# Reading a minibinder interface on CheD, swap by swap

A phenylalanine on a loop of the target was the landmark of this site, which also offered aliphatic side chains, tyrosines and several lysines. The target was the probable chemoreceptor glutamine deamidase CheD from a Cloacimonadota bacterium, and the binder was a helical protein of 86 residues. All structures and changes in binding were predicted by computation, and none was checked by measurement.

Target sequence: MLDSYRKKVKIADVVIGESPVILTTYGLGSCVAVMVYDPVAKVGGMNHFLLPHASPAKKNDNQAKFSDTGISMLIEKVEELGARKERLVAKIAGGANMFPSLTKNAIGQKNIDAALKVLKEQGIRVLSSDIGGNWGRSVDFDLSNGMVTVRSYRAGVKEI

Starting binder: MLDMTPEEAEEMYEEREEVYEDFLDDIADGSLSAEEAEFAVVDVLEYVVRGFRSNRRIRRLARRFIRRLRRRGFRELADLIARALR

A model of the two together, with the target as the first chain:
């Protein structure tokens, strides 16, 4: 049997690959994972971002931390690997509000809104999502077929 | 309740360590925005709520956040973490 080609996508990171790689990320609370995929080239990637927009504070060069810069980086990197932007489709997961006492500063929802806005501006259709709620998620993204599996203790395992 | 094994949670912490150190540094030098502070608190609380509060590294991290948040006037956010550790 073939060895699994699993790559981890850390928080504040962008990881790309091609079939038969499986991209995995853990610990999606208020963070969002954006998956993009070219089903013809079998090339895709994932960005696990934390905040909706880059802060004007001068400190951190990590572009993958923010929705706007992280998704742009993700698209550029999959194109470098052979994807065509016009064929890219997207799926998103995460953006929970696990602490309702912080509702007025619901970063999860802000992250969802920012990701959807960037993807719309880039002309990339969102095929499916598993977003919001009040539970944590982990994600497997299979680049052989574009399937995203979302795992949560509360909601179980779901393919999107 | 956990959505991952204890081993996966430990690996998740290791993967986040650099981001957490950046947050702690930004708190210490006063360059952390309120939104970034809220994210850091929410992210740490997610570990604690998921049943990892007995993990020594997570407890140490949480106490470092509490001290630095209090020093910079984010008292309510620090108190959220402190309550979760009890």
């Amino acid at each position: 049997m073939l060895d699994s080609y699993r790559k981890k996508v850390k928080i504040a990171d962008v990881v790309i690959g091609e079939s038969p790689v499986i991209l995995t990320t853990y610990g999606l609370g208020s963070c969002v994972a954006v998956m993009v995929y070219d089903p013809v080239a079998k090339v895709g990637g994932m960005n696990h971002f934390l905040l909706p927009h880059a802060s004007p504070a001068k400190k951190n060069d990590n572009q993958a931390k923010f929705s706007d810069t992280g998704i742009s980086m993700l698209i550029e990197k999959v194109e470098e690997l052979g994807a065509r932007k016009e064929r890219l489709v997207a799926k998103i997961a995460g953006g929970a509000n696990m602490f309702p006492s912080l509702t007025k500063n619901a970063i999860g929802q802000k992250n969802i809104d920012a990701a959807l806005k960037v993807l719309k501006e880039q002309g990339i259709r969102v095929l499916s999502s598993d977003i919001g709620g009040n539970w944590g998620r982990s994600v497997d993204f299979d680049l052989s077929n574009g399937m995203v599996t979302v795992r949560s203790y509360r909601a179980g395992v779901k393919e999107i | 309740m956990l959505d991952m094994t204890p081993e996966e949670a430990e690996e998740m912490y290791e993967e986040r360590e650099e981001v957490y150190e950046d947050f702690l540094d930004d708190i210490a030098d006063g360059s952390l925005s309120a939104e970034e502070a809220e994210f850091a608190v929410v992210d740490v609380l997610e570990y604690v709520v998921r049943g990892f509060r007995s993990n020594r590294r997570i407890r140490r991290l949480a106490r470092r956040f509490i001290r630095r948040l209090r020093r910079r006037g984010f008292r309510e956010l620090a108190d959220l973490i402190a309550r979760a550790l009890r």

Each candidate was made from the best design so far, called the parent, and compared with it. Swaps always refer to binder residues.

## 1. A34E

A34, in binder helix 2, had no steady contact with the target. The swap was predicted to be harmless but no help, and the parent stayed. The glutamate found no lasting partner either, while binder D26 came near the like charge of target D61.

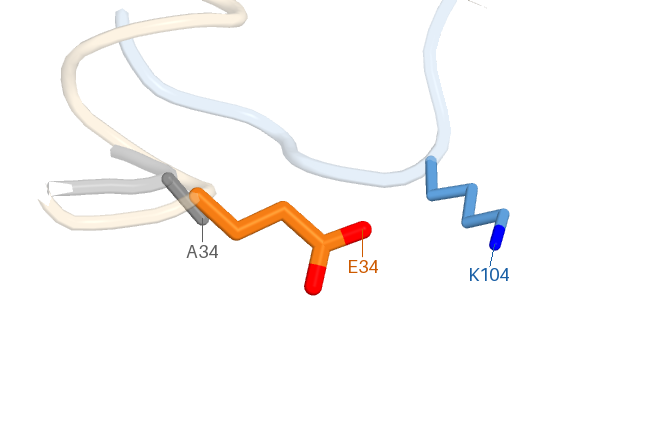
A34E is shown near target K104, with the old side chain gray, the new one orange and target residues blue. Each close-up shows one of several predicted models, with close polar atoms joined by dashes; some don't hold up in repeat predictions, and the text doesn't count them.

## 2. E35D

E35, in helix 2, formed a salt bridge with target K110. Shortening it was predicted to improve binding, and this candidate became the parent. D35 kept the bridge and also packed against target I107. The shorter acid may have held the same charge pair with less flexibility.

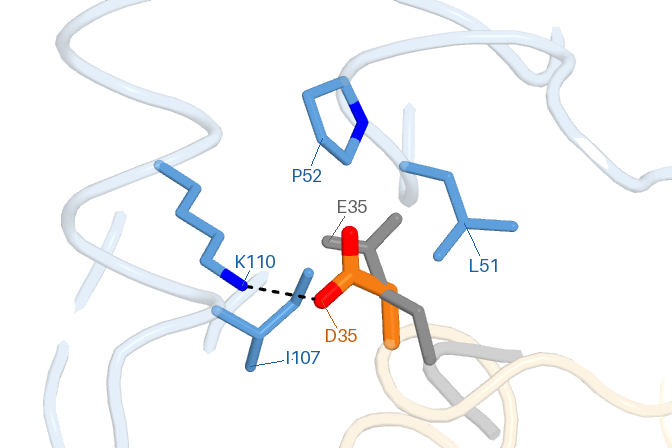
E35D is shown with target L51, P52, I107 and K110.

## 3. E36V

The next residue, E36, rested against target L51. Valine was inferior by the score and was dropped. It still touched L51, so the contacts did not explain the loss, although valine's weak preference for helices may have contributed.

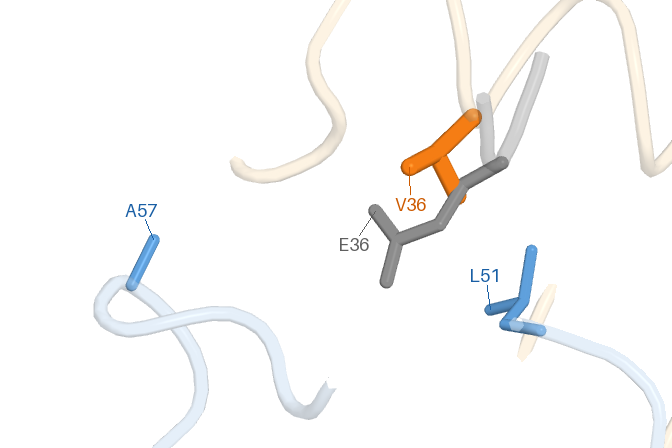
E36V is shown with target L51 and A57.

## 4. F23Y

F23, in helix 1, packed against target L50 and L51. Adding a hydroxyl was predicted to destabilize the complex, so the parent was retained. Y23 left the leucines and lay against target K65, suggesting that the more polar ring suited that hydrophobic patch poorly.

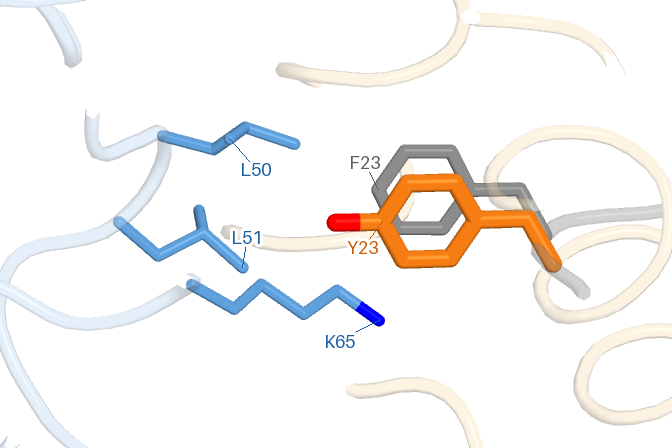
F23Y is shown with target L50, L51 and K65.

## 5. F39W

F39, in helix 2, contacted target C31 and L50. Tryptophan made little difference to the score and was not adopted. It kept those partners and reached target I11 and L51, so there seemed to be room for a larger ring but no reward for it.

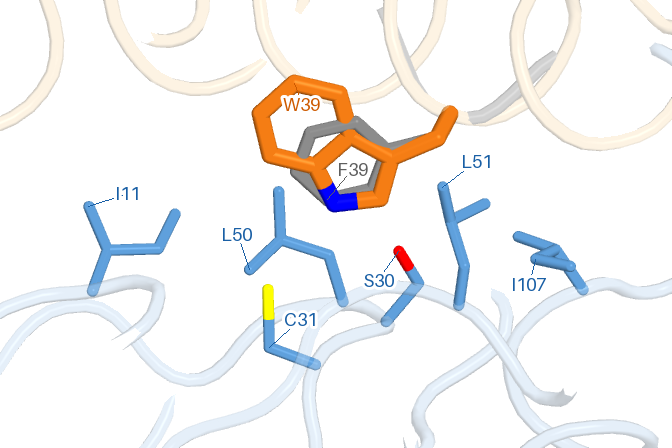
F39W is shown with target I11, S30, C31, L50, L51 and I107.

## 6. E15Q+S31W

E15, in helix 1, packed against target K8 and K10 and formed a salt bridge with K8, while loop residue S31 only grazed target K58. Together the swaps were predicted to impair binding and were discarded. Q15 retained only K10, and W31 lay against target A57 and K58. Losing the charge pair was a plausible cause, though neither swap was tested alone.

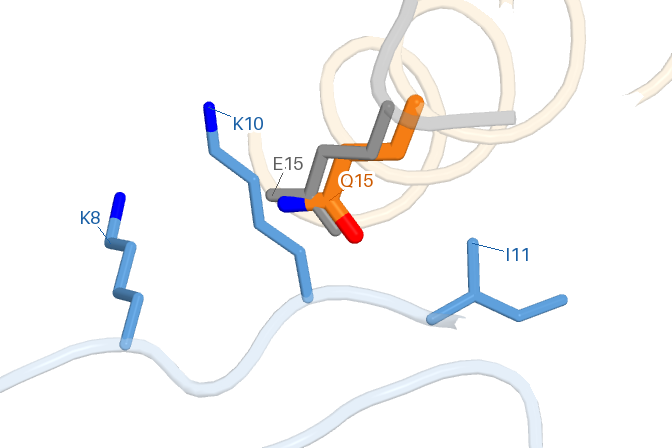
E15Q is shown with target K8, K10 and I11.

## 7. R16G

R16, in helix 1, packed on target I11 and hydrogen-bonded to the backbone of target G27. Glycine was predicted to be harmful and was rejected. G16 scarcely reached I11, and the binder shifted, bringing its M12 and V19 onto I11 but separating its D35 from target I107 and K110. The arginine probably served as an anchor, and glycine may also have loosened the helix.

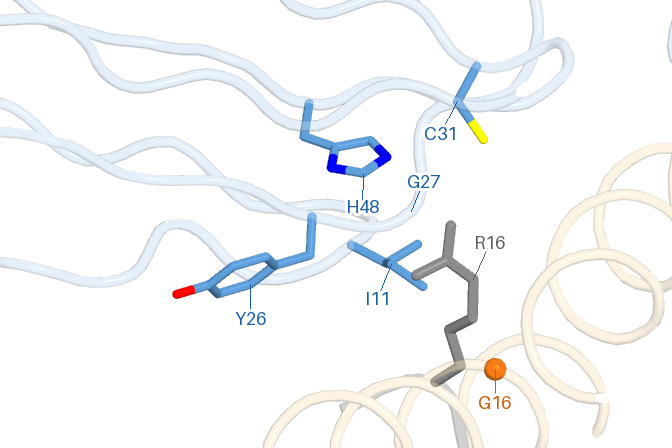
R16G is shown with target I11, Y26, G27, C31 and H48.

## 8. E15D+F23V

In helix 1, E15 paired with target K8 and touched K10, while F23 lay on target L50 and L51. This candidate was superior by the score, and both swaps were carried forward.

D15 preserved the salt bridge and the K10 packing, whereas V23 had no steady target contact. Binder D35 gained target P52 and binder F39 gained target I11, while binder E8 left target Y26. The smaller side chains may have let the helices settle differently, but the credit could not be divided between them.

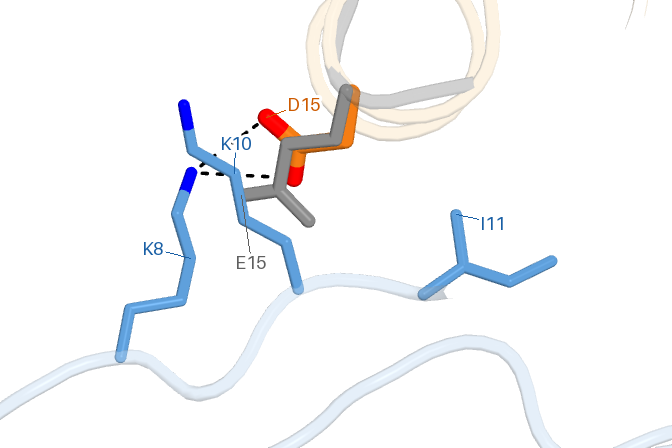
E15D is shown with target K8, K10 and I11.

## 9. L45A

L45, in helix 2, packed against the landmark phenylalanine, target F99. Trimming it to alanine was predicted to destabilize the complex, and leucine stayed. A45 lost touch with the target and the pose moved, probably because a methyl group was too small to cover the ring.

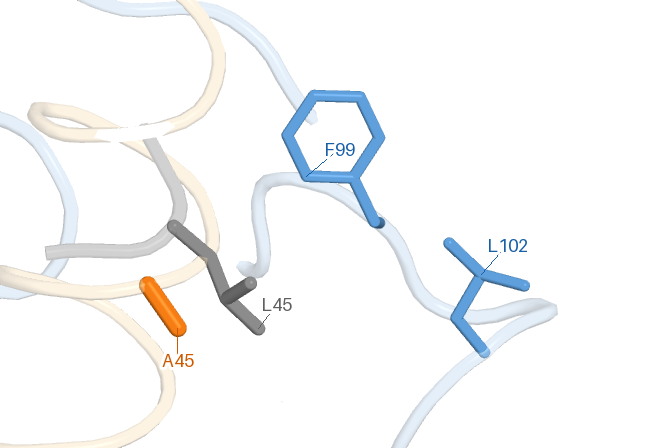
L45A is shown with target F99 and L102.

## 10. E11D+F39M

E11, in helix 1, formed a salt bridge with target K8, and F39 sat against target I11, C31 and L50. The pair was inferior by the score and was set aside.

D11 kept the bridge, but M39 moved to target N105 and I107 as the binder shifted. Binder D3 gained hydrogen bonds to target S138, while binder D22 lost its salt bridge to target K65. Since tryptophan had been tolerated, position 39 may have preferred a ring, though E11D could also have been responsible.

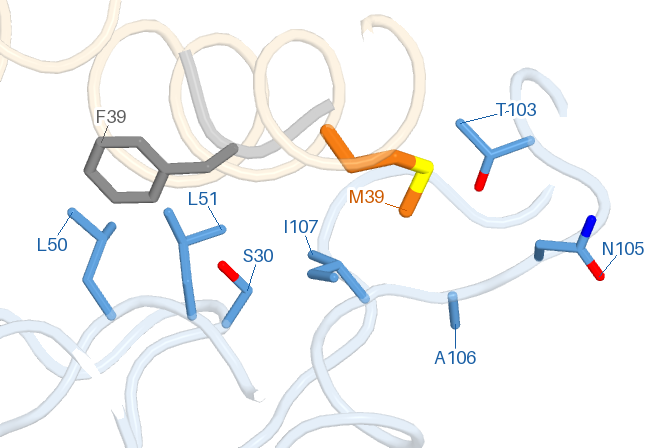
F39M is shown with target S30, L50, L51, T103, N105, A106 and I107.

## 11. D15Y+E38W

D15 engaged target K8 and K10. E38, in helix 2, lay along target T103, N105, A106 and I107 and hydrogen-bonded to the I107 backbone. The two aromatic swaps were predicted to impair binding and were not kept.

In an altered pose, Y15 packed on target K10 and I11 without the salt bridge, and W38 had no steady partner. Either lost polar interaction could have explained the result.

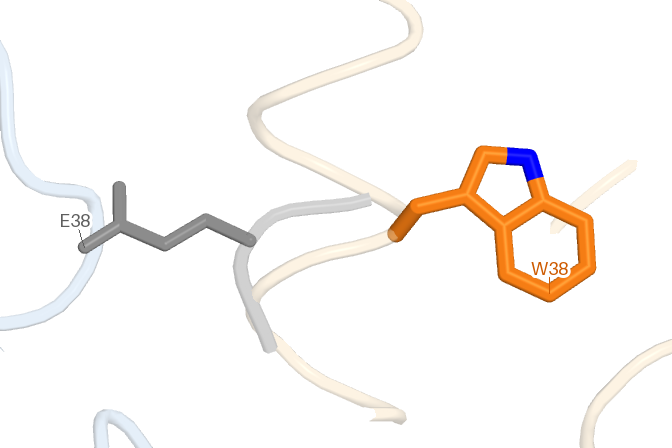
E38W is shown with the old binder laid onto the new pose and no target residue close enough to draw.

## 12. V19L

V19, in helix 1, lightly brushed target I11, A12 and L50. Leucine was predicted to be harmful, leaving the parent unchanged. L19 packed more fully on I11 and L50, but the bridge from binder D22 to target K65 disappeared. The extra bulk may have disturbed the neighboring fit.

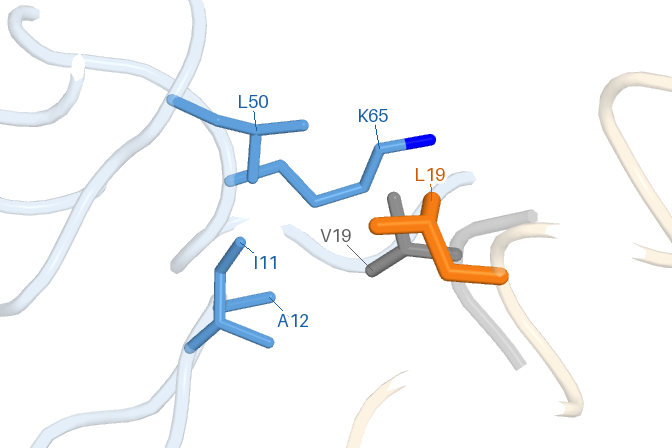
V19L is shown with target I11, A12, L50 and K65.

## 13. D26P

D26, in helix 1, formed a salt bridge with target K58. Proline was predicted to impair binding severely and was rejected. P26 made no steady target contact, and binder D22 paired with K58 instead. Proline removed both the charge and a backbone hydrogen-bond donor, so the interface and the helix may both have suffered.

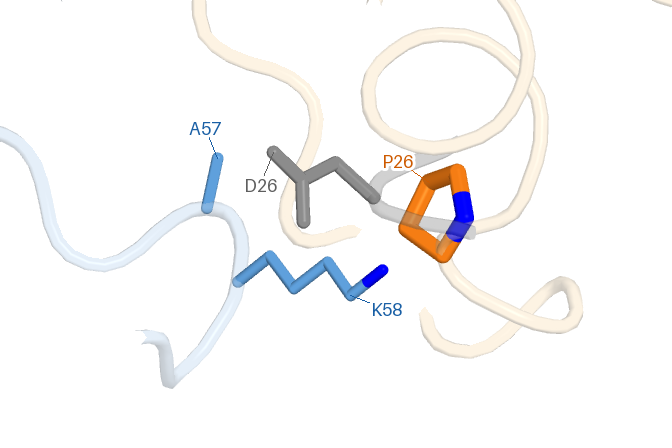
D26P is shown with target A57 and K58.

## 14. E46Y

E46, in helix 2, packed against target M98. Tyrosine was roughly level by the score and was not carried forward. Y46 lay on target F99 in a shifted pose. Gains elsewhere, including a salt bridge from binder D15 to target K10, may have offset losses at binder D22 and D35.

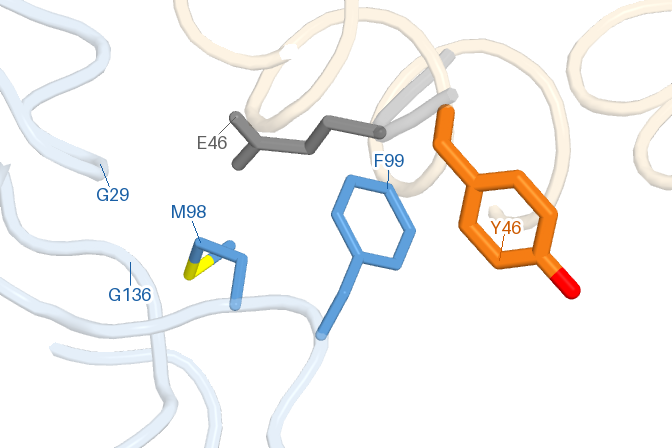
E46Y is shown with target G29, M98, F99 and G136.

## 15. L2V+D26Q

L2, in the opening loop, skimmed target Y153, and D26 paired with target K58. This candidate was far inferior by the score and was discarded. The pose shifted, V2 still only skimmed Y153, and Q26 made a hydrogen bond to K58 in place of the salt bridge. Glutamine suits helices, so this result and the proline one together pointed to the lost charge, although L2V was not tested separately.

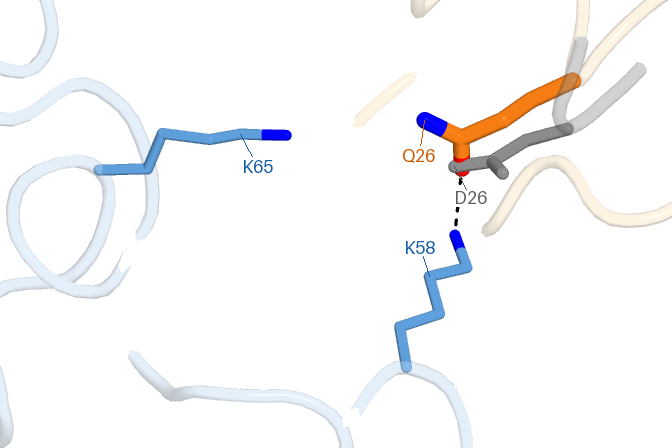
D26Q is shown with target K58 and K65.

## 16. D3E

D3, in the same loop, rested on target Y153. Lengthening it was predicted to be neutral, and the parent stood. E3 made only a glancing contact with Y153, suggesting that this packing mattered little.

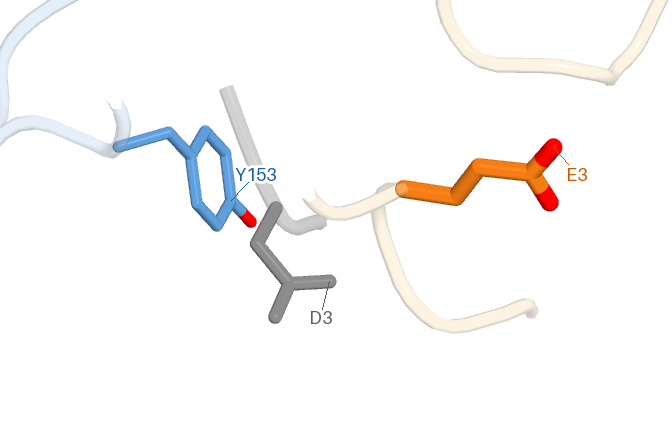
D3E is shown with target Y153.

## 17. E8Q

E8, in helix 1, had no steady target contact in the parent. The amide was predicted to stabilize the complex, giving a new parent. Q8 packed against target Y26 and hydrogen-bonded to it, while the pose shifted and binder D22 lost target K65. A neutral amide, able to donate and accept hydrogen bonds, probably sat beside the ring more easily than an acid.

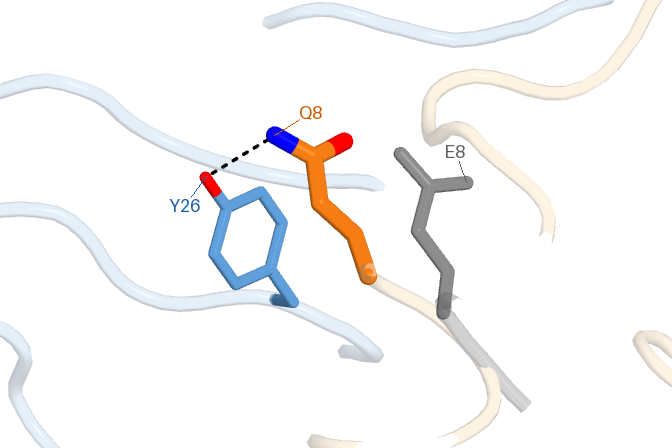
E8Q is shown with target Y26.

## 18. M12T

M12, one helical turn away, also packed on target Y26. Threonine left predicted binding about the same, and methionine was retained. T12 only brushed target Y26 and G27, so close packing from this position appeared dispensable.

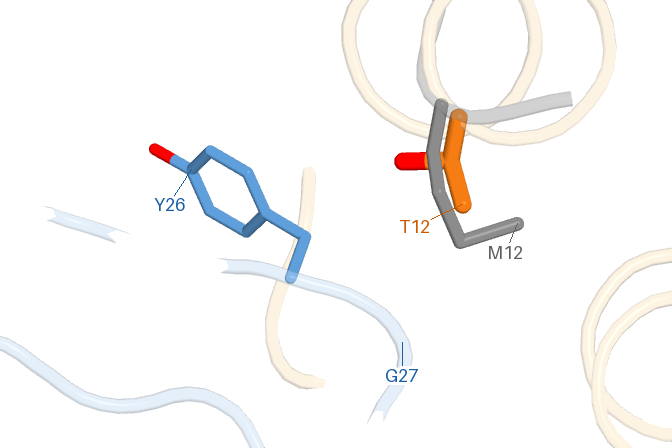
M12T is shown with target Y26 and G27.

## The final design and what the target favored

The best design was candidate 17, carrying E8Q+E15D+F23V+E35D. It was far superior to the start by the score, and its interface was predicted with confidence.

Final binder: MLDMTPEQAEEMYEDREEVYEDVLDDIADGSLSADEAEFAVVDVLEYVVRGFRSNRRIRRLARRFIRRLRRRGFRELADLIARALR

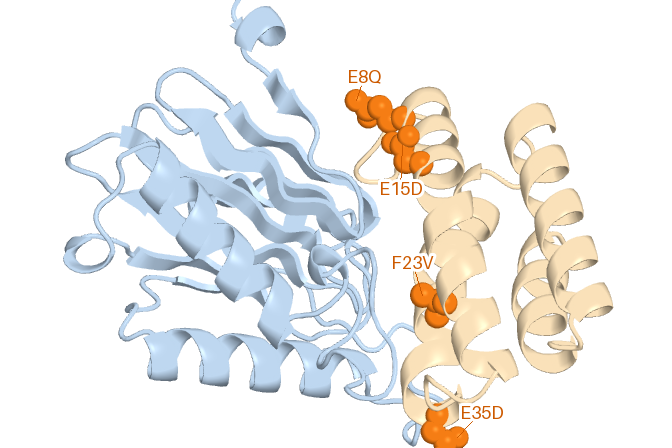
The whole final complex is shown with the target pale blue, the binder pale orange and side chains that differ from the start as orange spheres.

Helix 2 sat differently in this model. Binder F39, V42, D43 and E46, along with L80 in helix 4, surrounded target F99, and D43 hydrogen-bonded to target S30. Binder D35, E38 and L45 no longer made steady contacts, so their earlier roles may have depended on the pose.

The predictions favored acids facing the target's lysines, above all binder D26 at K58, along with E11 and D15 at K8. They also favored an amide at binder position 8 beside target Y26, arginine at 16 reaching the target backbone at G27, and a compact valine at 19 against target I11 and L50. In helix 2 they favored aspartate at 35, an aromatic ring at 39 and leucine over alanine at 45. They argued against removing the charges at 15 and 26, putting glycine at 16 or proline at 26, and adding bulk at 19 or a hydroxyl at 23 merely to reach more of the target.